# Shaping an antibody interface against a Marinimicrobium protein

The target is a polyketide cyclase/dehydrase/lipid transport protein from Marinimicrobium: MLFFDTEYLIRRPLTDVFSCLSDFQRYLMQLPEFYGAHLTTDDSSIAPGKVYWISVPEADYAYRTRLELIEVCSPERLVYDYQYTALENDTPLSAKEGPMPWDRARVALTCSACEEGTRVSAQMWVFGVQGFLARWKVNALKTTSARAQKSANDNMVRVIENLLDDSAADR

The starting binder is an antibody Fv: VH: QVQLVQSGAEVKKPGASVKVSCKASGYTFPFDFIHWVRQAPGQGLEWMGRIILVDGRTKYAPRLQDRVTMTRDTSTSTVYMELSSLRSEDTAVYYCARYGSGGLRYWGQGTTVTVSS VL: DVVMTQSPLSLPVTLGQPASISCKSSQSLLRSDGRTYLNWFQQRPGQSPRRLIYEVSKRDSGVPDRFSGSGSGTDFTLKISRVEAEDVGVYYCMQSIQLPFTFGQGTRLEIK

Folding the sequences together gives this model.
């Protein structure tokens, strides 16, 4: 089930943009959606099968997200999966008790060069939506996401452009 | 930019209820923990409870749990705090706050609730 | 519940001079993840609280570097290296290691 389909422009070269977008440790925690989150991973290269863990702890309750790279085709395509788990007193809740009305989400980013910089096309699909109640919840979340989509795109562009400018200044 | 915009001031009589809204903007994901904190005139800060936006799970301060109810509307990114059986000591400014970086990072502008006979 | 105790409760300071506020918790704020869940807030007259410091010593975005936090376990300190007129207000510590979140009583900073 398609959750969102959007596009934005990052006014920086394709290779630099893709290198940044494929490296979650550089930018992901600077996005408003991940405030208070912690990102952990191993020392393996950025390649299909690499796993990141995102933890959002709040007292006895936390979200834990498994993020896995599915495709890393530099400089044009990045695909990754999200799986969300809630914890209470450090005990995983069952998938049935998870925070989302779906089991897994997949994000696909496609980057292309254009006159003004890099065009990024972004889609997210959700899987494991079972039953009428779950579909209704997904549609409510889509409405919230769609209303905030421009702001989310603007935040992504700002964060990536700032990171690329800071890296250039440090050289 | 993350903003929390609260509903306007309320004047209530003892025994009534009040429902304060808090609308969040500048986010796209349902991982937000929205807390409510109140401050009586000239007093410190008292935590009231919190709601998780995505699933509506709540935790309330034990002192208030019989009188407070928190709900959300995910389609509008809005949370509500309702306090029932109002007393004069419930006169306070009521704040919503968004959890982030291990604490209460973003705060609404506050809603003054006055309980008078 | 975790009890948070601030001292002093009233802090008159001369402009340009340092200020120091102590906060003590009734139990350790160190969680097994290696983080210490202690926050500092500033509330200017007539305004909402504003977070200054999280995780003992980390400044939020836009907070001047004259504000610094330190401490560990149960004993914490907020310091202002050179007090400015805009620093007038009430300062609160807060623990976020467990619910309910609890605040210190507040420290009123005034220019004398």
């Amino acid at each position: 089930m398609l959750f969102f389909d959007t596009e934005y422009l990052i006014r920086r070269p394709l290779t630099d943009v893709f290198s940044c977008l494929s490296d979650f440790q550089r930018y992901l925690m600077q996005l408003p959606e991940f405030y208070g989150a912690h990102l952990t991973t191993d020392d393996s290269s950025i390649a299909p099968g690499k796993v990141y863990w995102i933890s959002v702890p709040e007292a006895d309750y936390a979200y834990r997200t498994r993020l896995e790279l599915i495709e890393v085709c530099s400089p044009e395509r990045l695909v990754y999966d999200y799986q969300y788990t809630a914890l209470e007193n450090d005990t995983p809740l069952s998938a049935k008790e998870g925070p989302m009305p779906w089991d897994r989400a997949r994000v696909a980013l496609t980057c292309s060069a254009c006159e003004e910089g890099t065009r990024v096309s972004a889609q997210m699909w959700v899987f494991g939506v079972q039953g009428f109640l779950a579909r209704w919840k997904v549609n409510a979340l889509k409405t919230t996401s769609a209303r905030a989509q421009k702001s989310a795109n603007d935040n992504m562009v700002r964060v990536i452009e700032n990171l690329l400018d800071d890296s250039a200044a440090d050289r | 930019q993350v903003q929390l915009v609260q509903s306007g001031a309320e004047v209530k009589k003892p025994g009534a209820s009040v429902k304060v809204s808090c609308k969040a903007s500048g986010y796209t994901f349902p991982f937000d923990f929205i807390h409510w904190v109140r401050q009586a005139p000239g007093q410190g800060l008292e935590w009231m409870g919190r709601i998780i936006l995505v699933d509506g799970r709540t935790k309330y301060a034990p002192r208030l749990q019989d009188r407070v109810t928190m709900t959300r509307d995910t389609s509008t990114s809005t949370v509500y705090m309702e306090l029932s059986s109002l007393r004069s000591e419930d006169t306070a400014v009521y704040y919503c706050a968004r959890y982030g970086s291990g604490g209460l990072r973003y705060w609404g502008q506050g809603t003054t609730v006055t309980v008078s006979s | 519940d975790v009890v948070m105790t601030q001292s002093p409760l009233s802090l008159p300071v001369t402009l340009g001079q340092p200020a120091s506020i102590s906060c003590k918790s009734s139990q350790s704020l160190l969680r097994s993840d290696g983080r210490t869940y202690l926050n500092w807030f500033q509330q200017r007259p007539g305004q909402s609280p504003r977070r200054l410091i999280y995780e003992v010593s980390k400044r939020d975005s836009g907070v001047p570097d004259r504000f610094s936090g330190s401490g560990s376990g149960t004993d914490f300190t907020l310091k202002i290296s050179r007090v400015e007129a805009e620093d007038v207000g009430v300062y609160y510590c807060m623990q976020s290691i467990q619910l309910p979140f609890t605040f210190g009583q507040g420290t009123r900073l005034e220019i004398k």

The prefixes H: and L: mark the antibody's heavy and light chains, and unprefixed residues belong to the target. Numbering is sequential along each chain.

The site includes a stretch of strand and loop from Val56 to Tyr63, where acidic Glu58 lies among nonpolar and aromatic side chains. It extends to a helix bearing Thr144 and Ala148, and to a segment running from Pro32 through Tyr35 to His38.

All structures and effects described here come from computation, not from experiment. Each variant is compared with the baseline, the best design up to that point.

## Around Glu58 and Tyr63

H:Y99L, in CDR-H3, underperforms the starting design in silico. H:Tyr99 lies against Pro57 and Glu58 and hydrogen-bonds to the Pro57 backbone. Leucine is hydrophobic but has neither a flat ring nor a hydroxyl, which may explain the loss. The variant cannot be placed reliably on the target, so its contacts are unknown.

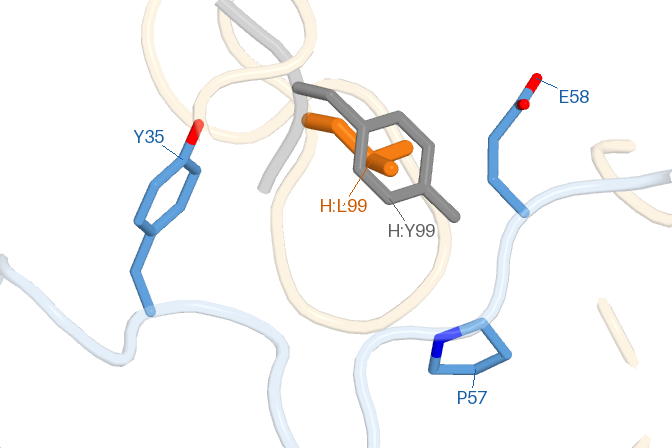
H:Y99L is shown near Tyr35, Pro57 and Glu58, with the old side chain gray, the new one orange and target residues blue. Each close-up shows one of several predicted models, with close polar atoms joined by dashes; a bond that most other predictions lack is treated as absent in the text.

L:R31W, in CDR-L1, underperforms by a wide margin. L:Arg31 rests on Ala59 and hydrogen-bonds to its backbone. No dependable model of the variant emerges, but a rigid indole probably cannot reach that backbone as the long, flexible arginine does.

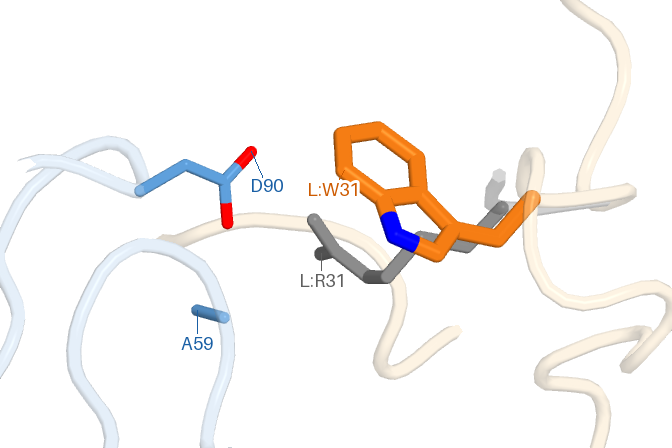
L:R31W is overlaid on the baseline pose, near Ala59 and Asp90.

The CDR-H1 edit H:F31R also falls far below the baseline. H:Phe31 packs against Tyr63 and Tyr84, forming an aromatic cluster. Arginine would remove a ring and bring in a charge that is costly to bury. This is an inference, since the variant's binding geometry is uncertain.

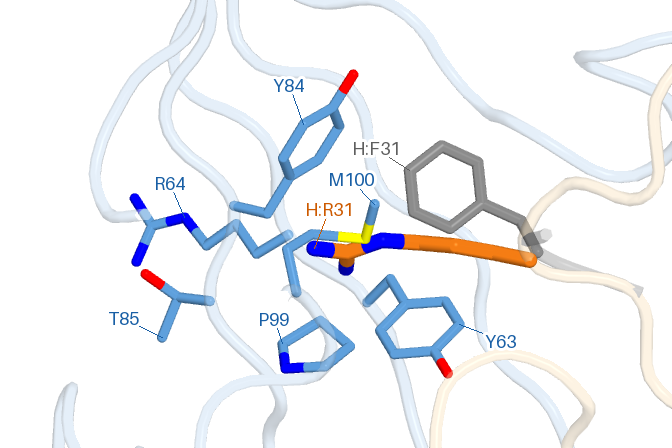
H:F31R is overlaid on the baseline pose, with Tyr63, Tyr84, Pro99 and Met100 nearby.

With L:S96M, in CDR-L3, the design underperforms. L:Ser96 only grazes Ala59, and the methionine variant has no trustworthy pose, so the contacts do not explain the result. A residue that contributes little contact does not necessarily have room to grow.

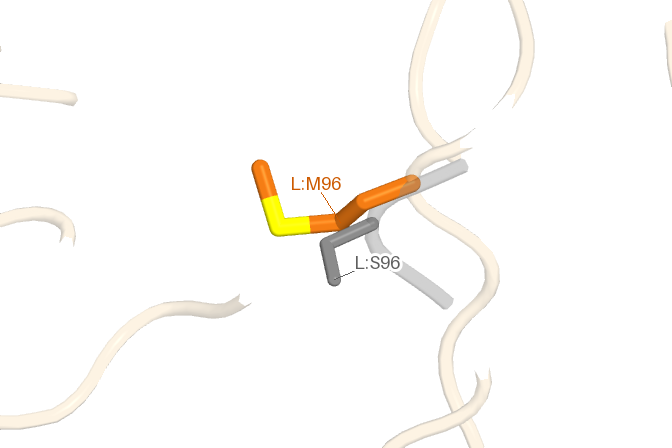
L:S96M is shown with no target residue close enough to be drawn.

H:F33R, in CDR-H1, underperforms severely. H:Phe33 is surrounded by Val56, Glu58, Tyr61 and Tyr63. Arginine might seem a natural partner for Glu58, yet the variant yields no convincing complex. The ring's packing is probably hard to replace, and Glu58 already has partners in H:His35 and H:Arg50.

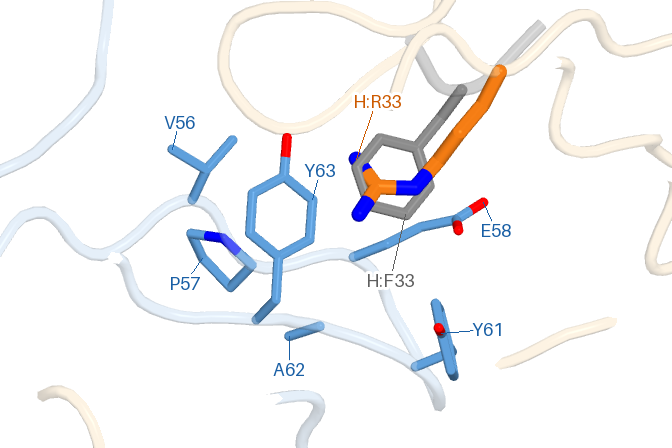
H:F33R is shown beside Val56, Glu58, Tyr61 and Tyr63.

## The helical face

H:T28F, also in CDR-H1, outperforms the baseline in silico. Threonine meets only Ala148, whereas phenylalanine spreads across Leu141, Thr144, Ser145 and Ala148. Covering successive helical turns with a nonpolar ring plausibly accounts for the gain, which comes despite the loss of the hydrogen bond between H:Asp55 and Tyr61. The edit is carried forward.

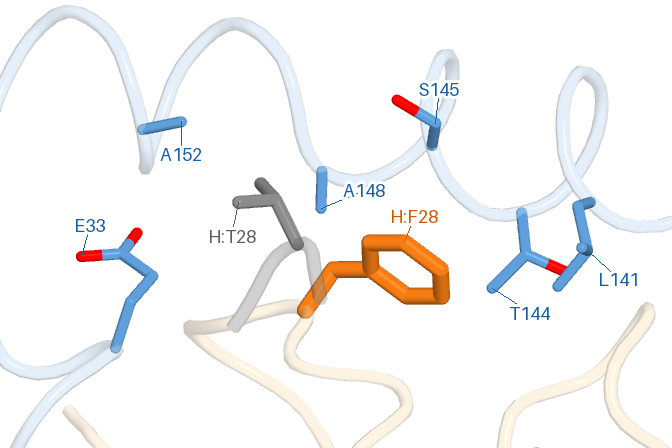
H:T28F is shown with Glu33 and the helix residues Leu141, Thr144, Ser145 and Ala148.

## Glu58 and the surrounding rim

Against this new baseline, the CDR-H2 edit H:R50N underperforms heavily. H:Arg50 lies along Glu58 and forms a salt bridge with it. Asparagine is shorter and neutral, so losing the charge pair is the likely cause, although the variant's own contacts cannot be established.

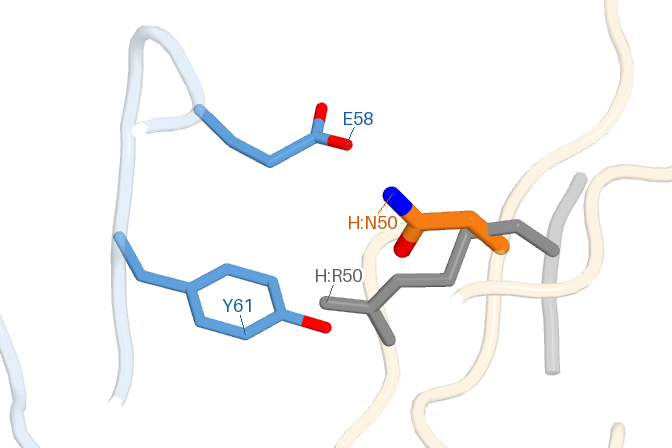
H:R50N is shown next to Glu58 and Tyr61.

L:L99M, in CDR-L3, performs on a par with the baseline. Leucine just brushes Glu58 and Ala59, while methionine settles against Glu58. Extra nonpolar contact with a charged residue apparently offers little here, and leucine stays.

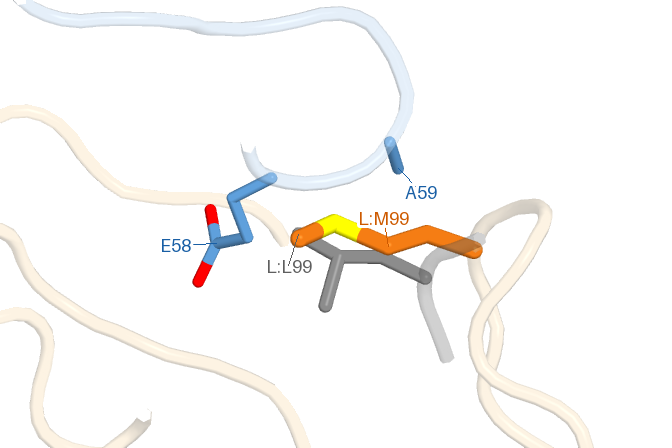
L:L99M is shown with Glu58 and Ala59.

H:V54W, in CDR-H2, makes no appreciable difference. In the baseline, valine contacts Pro99 and Met100. Tryptophan keeps both, reaches Pro101 and Lys137, and hydrogen-bonds to the Pro99 backbone. Nearby, H:Pro30 gains contact with Met100, but H:Arg57 loses its hydrogen bond to the Glu97 backbone. Gains and losses may cancel, and the edit is not kept.

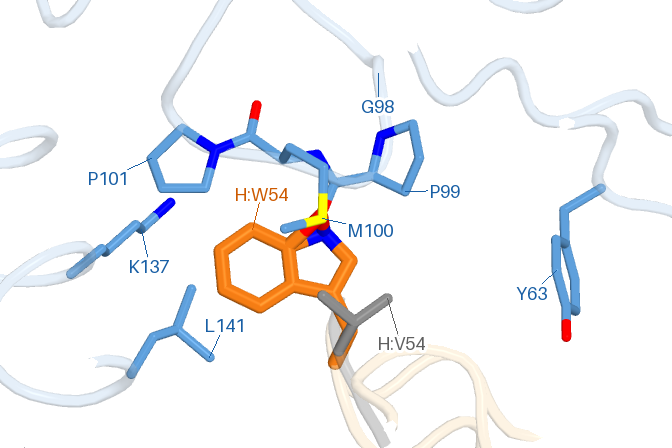
H:V54W is shown among Tyr63, Pro99, Met100, Pro101 and Lys137.

The variant carrying L:R35Y, in CDR-L1, outperforms the baseline. Arginine both touches His38 and hydrogen-bonds to it, while tyrosine retains only the packing. Elsewhere, H:Phe28 meets Phe3, H:Thr74 meets Leu141, and H:Ser101 hydrogen-bonds to the backbone of the target's Tyr35. A neutral ring may suit the histidine better, or the benefit may come from these wider adjustments. The baseline now carries H:T28F and L:R35Y.

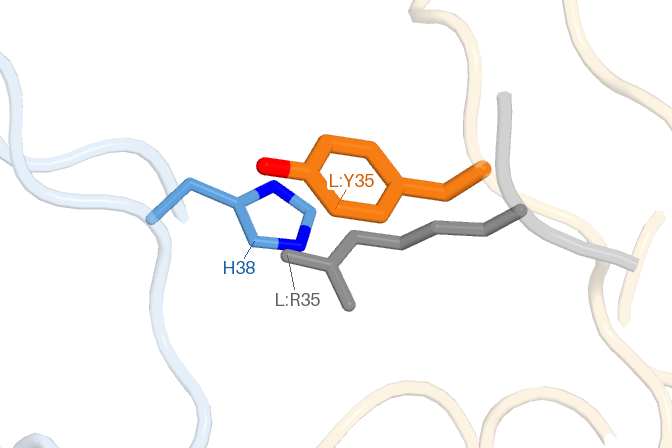
L:R35Y is shown beside His38.

H:D55K, a charge reversal in CDR-H2, comes out about level. Aspartate sits at the fringe of Tyr61 and Tyr63, and lysine makes equally faint contact with Lys96, Gly98 and Pro99. Elsewhere, H:Lys59 gains a salt bridge with Asp60, H:Tyr27 meets Ala148, and H:Arg105 hydrogen-bonds to Tyr35. In exchange, H:Phe28 leaves Phe3 and Thr144, and the H:Gly26 backbone loses its hydrogen bond to Ser151. Position 55 seems too loosely engaged for its charge to matter much, and aspartate remains.

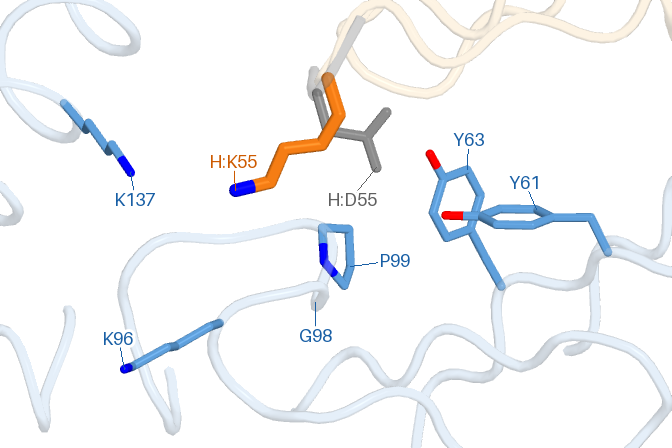
H:D55K is shown near Tyr61, Tyr63, Lys96, Gly98 and Pro99.

## CDR-H3 and the Tyr35 loop

H:S101G outperforms the baseline in silico. Serine hydrogen-bonds to the Tyr35 backbone, and glycine makes that link through its own main chain. Its conformational freedom may let the loops fit more closely. Consistent with this, L:Tyr37 now meets Pro57, L:Tyr54 meets Gly36, and L:Asp60 hydrogen-bonds to Tyr35, although the bond from H:Gly26 to Ser151 is lost. The edit joins the baseline.

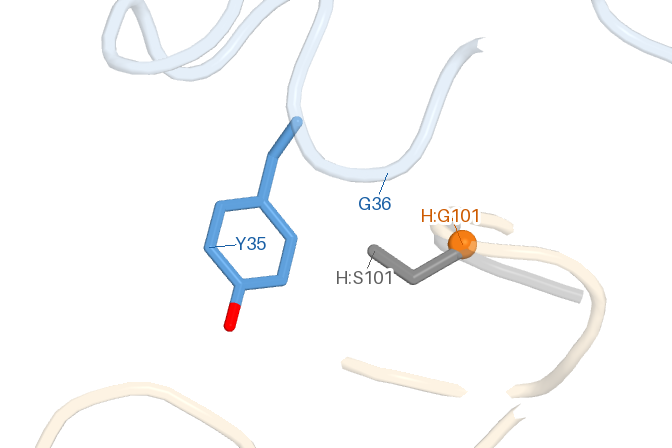
H:S101G is shown with Tyr35 and Gly36.

At the adjacent position, H:G100A outperforms that updated baseline. Glycine scarcely reaches Tyr35, whereas alanine packs against it, suggesting that the methyl group fills a small gap. Meanwhile, H:Phe28 gains a backbone hydrogen bond to Glu33 and gives up its contact with Leu141. This edit is also kept, so neighboring positions favor opposite changes in size.

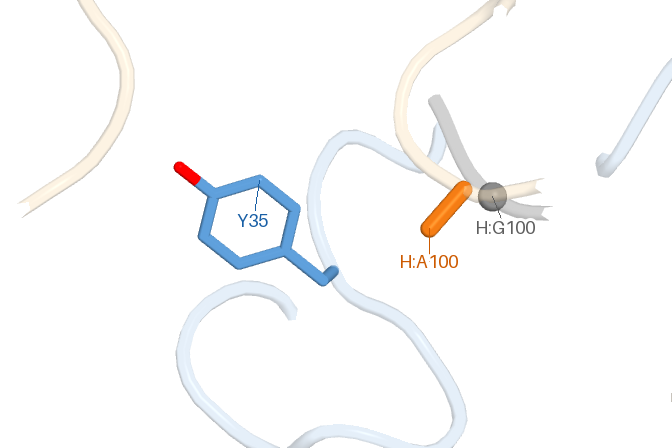
H:G100A is shown next to Tyr35.

H:R105E roughly matches the baseline. Both arginine and glutamate lie against Tyr35, which suggests that this contact depends little on charge. The variant loses the H:Ala100 packing and the H:Gly101 backbone bond with Tyr35, and the contacts do not explain why that costs so little. Arginine is retained.

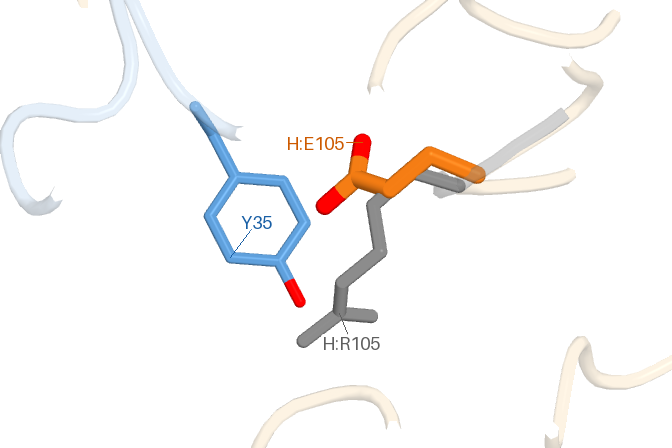
H:R105E is shown beside Tyr35.

## The whole interface

The best design combines H:T28F, H:G100A, H:S101G and L:R35Y. It far outperforms the starting design in silico, and its interface is predicted with confidence.

Its sequence is: VH: QVQLVQSGAEVKKPGASVKVSCKASGYFFPFDFIHWVRQAPGQGLEWMGRIILVDGRTKYAPRLQDRVTMTRDTSTSTVYMELSSLRSEDTAVYYCARYAGGGLRYWGQGTTVTVSS VL: DVVMTQSPLSLPVTLGQPASISCKSSQSLLRSDGYTYLNWFQQRPGQSPRRLIYEVSKRDSGVPDRFSGSGSGTDFTLKISRVEAEDVGVYYCMQSIQLPFTFGQGTRLEIK

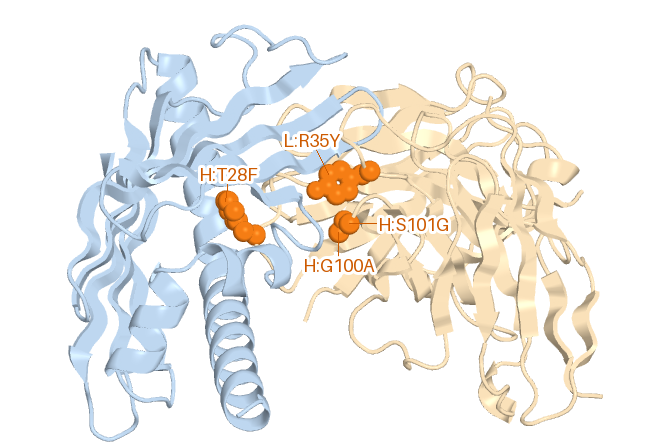
The final complex is shown with the target pale blue, the binder pale orange and the side chains that differ from the start as orange spheres.

Around Glu58 and Tyr63, the predictions favor aromatic rings at H:Phe31, H:Phe33 and H:Tyr99, with H:Arg50 pairing with Glu58 and L:Arg31 reaching the Ala59 backbone. These positions appear to carry the interface, although each is tested with only one substitute.

Beyond this core, the models favor a broad nonpolar ring at H:28 against the helix and a tyrosine at L:35 against His38. Facing the target's Tyr35, they prefer small residues: alanine at H:100 for packing and glycine at H:101 for backbone contact.

They argue against putting arginine in place of the core phenylalanines, trading H:Tyr99 for leucine, removing the Glu58 salt bridge, or adding bulk at L:31 or L:96. Tryptophan at H:54, methionine at L:99 and charge reversals at H:55 or H:105 are tolerated but bring no clear gain in predicted binding.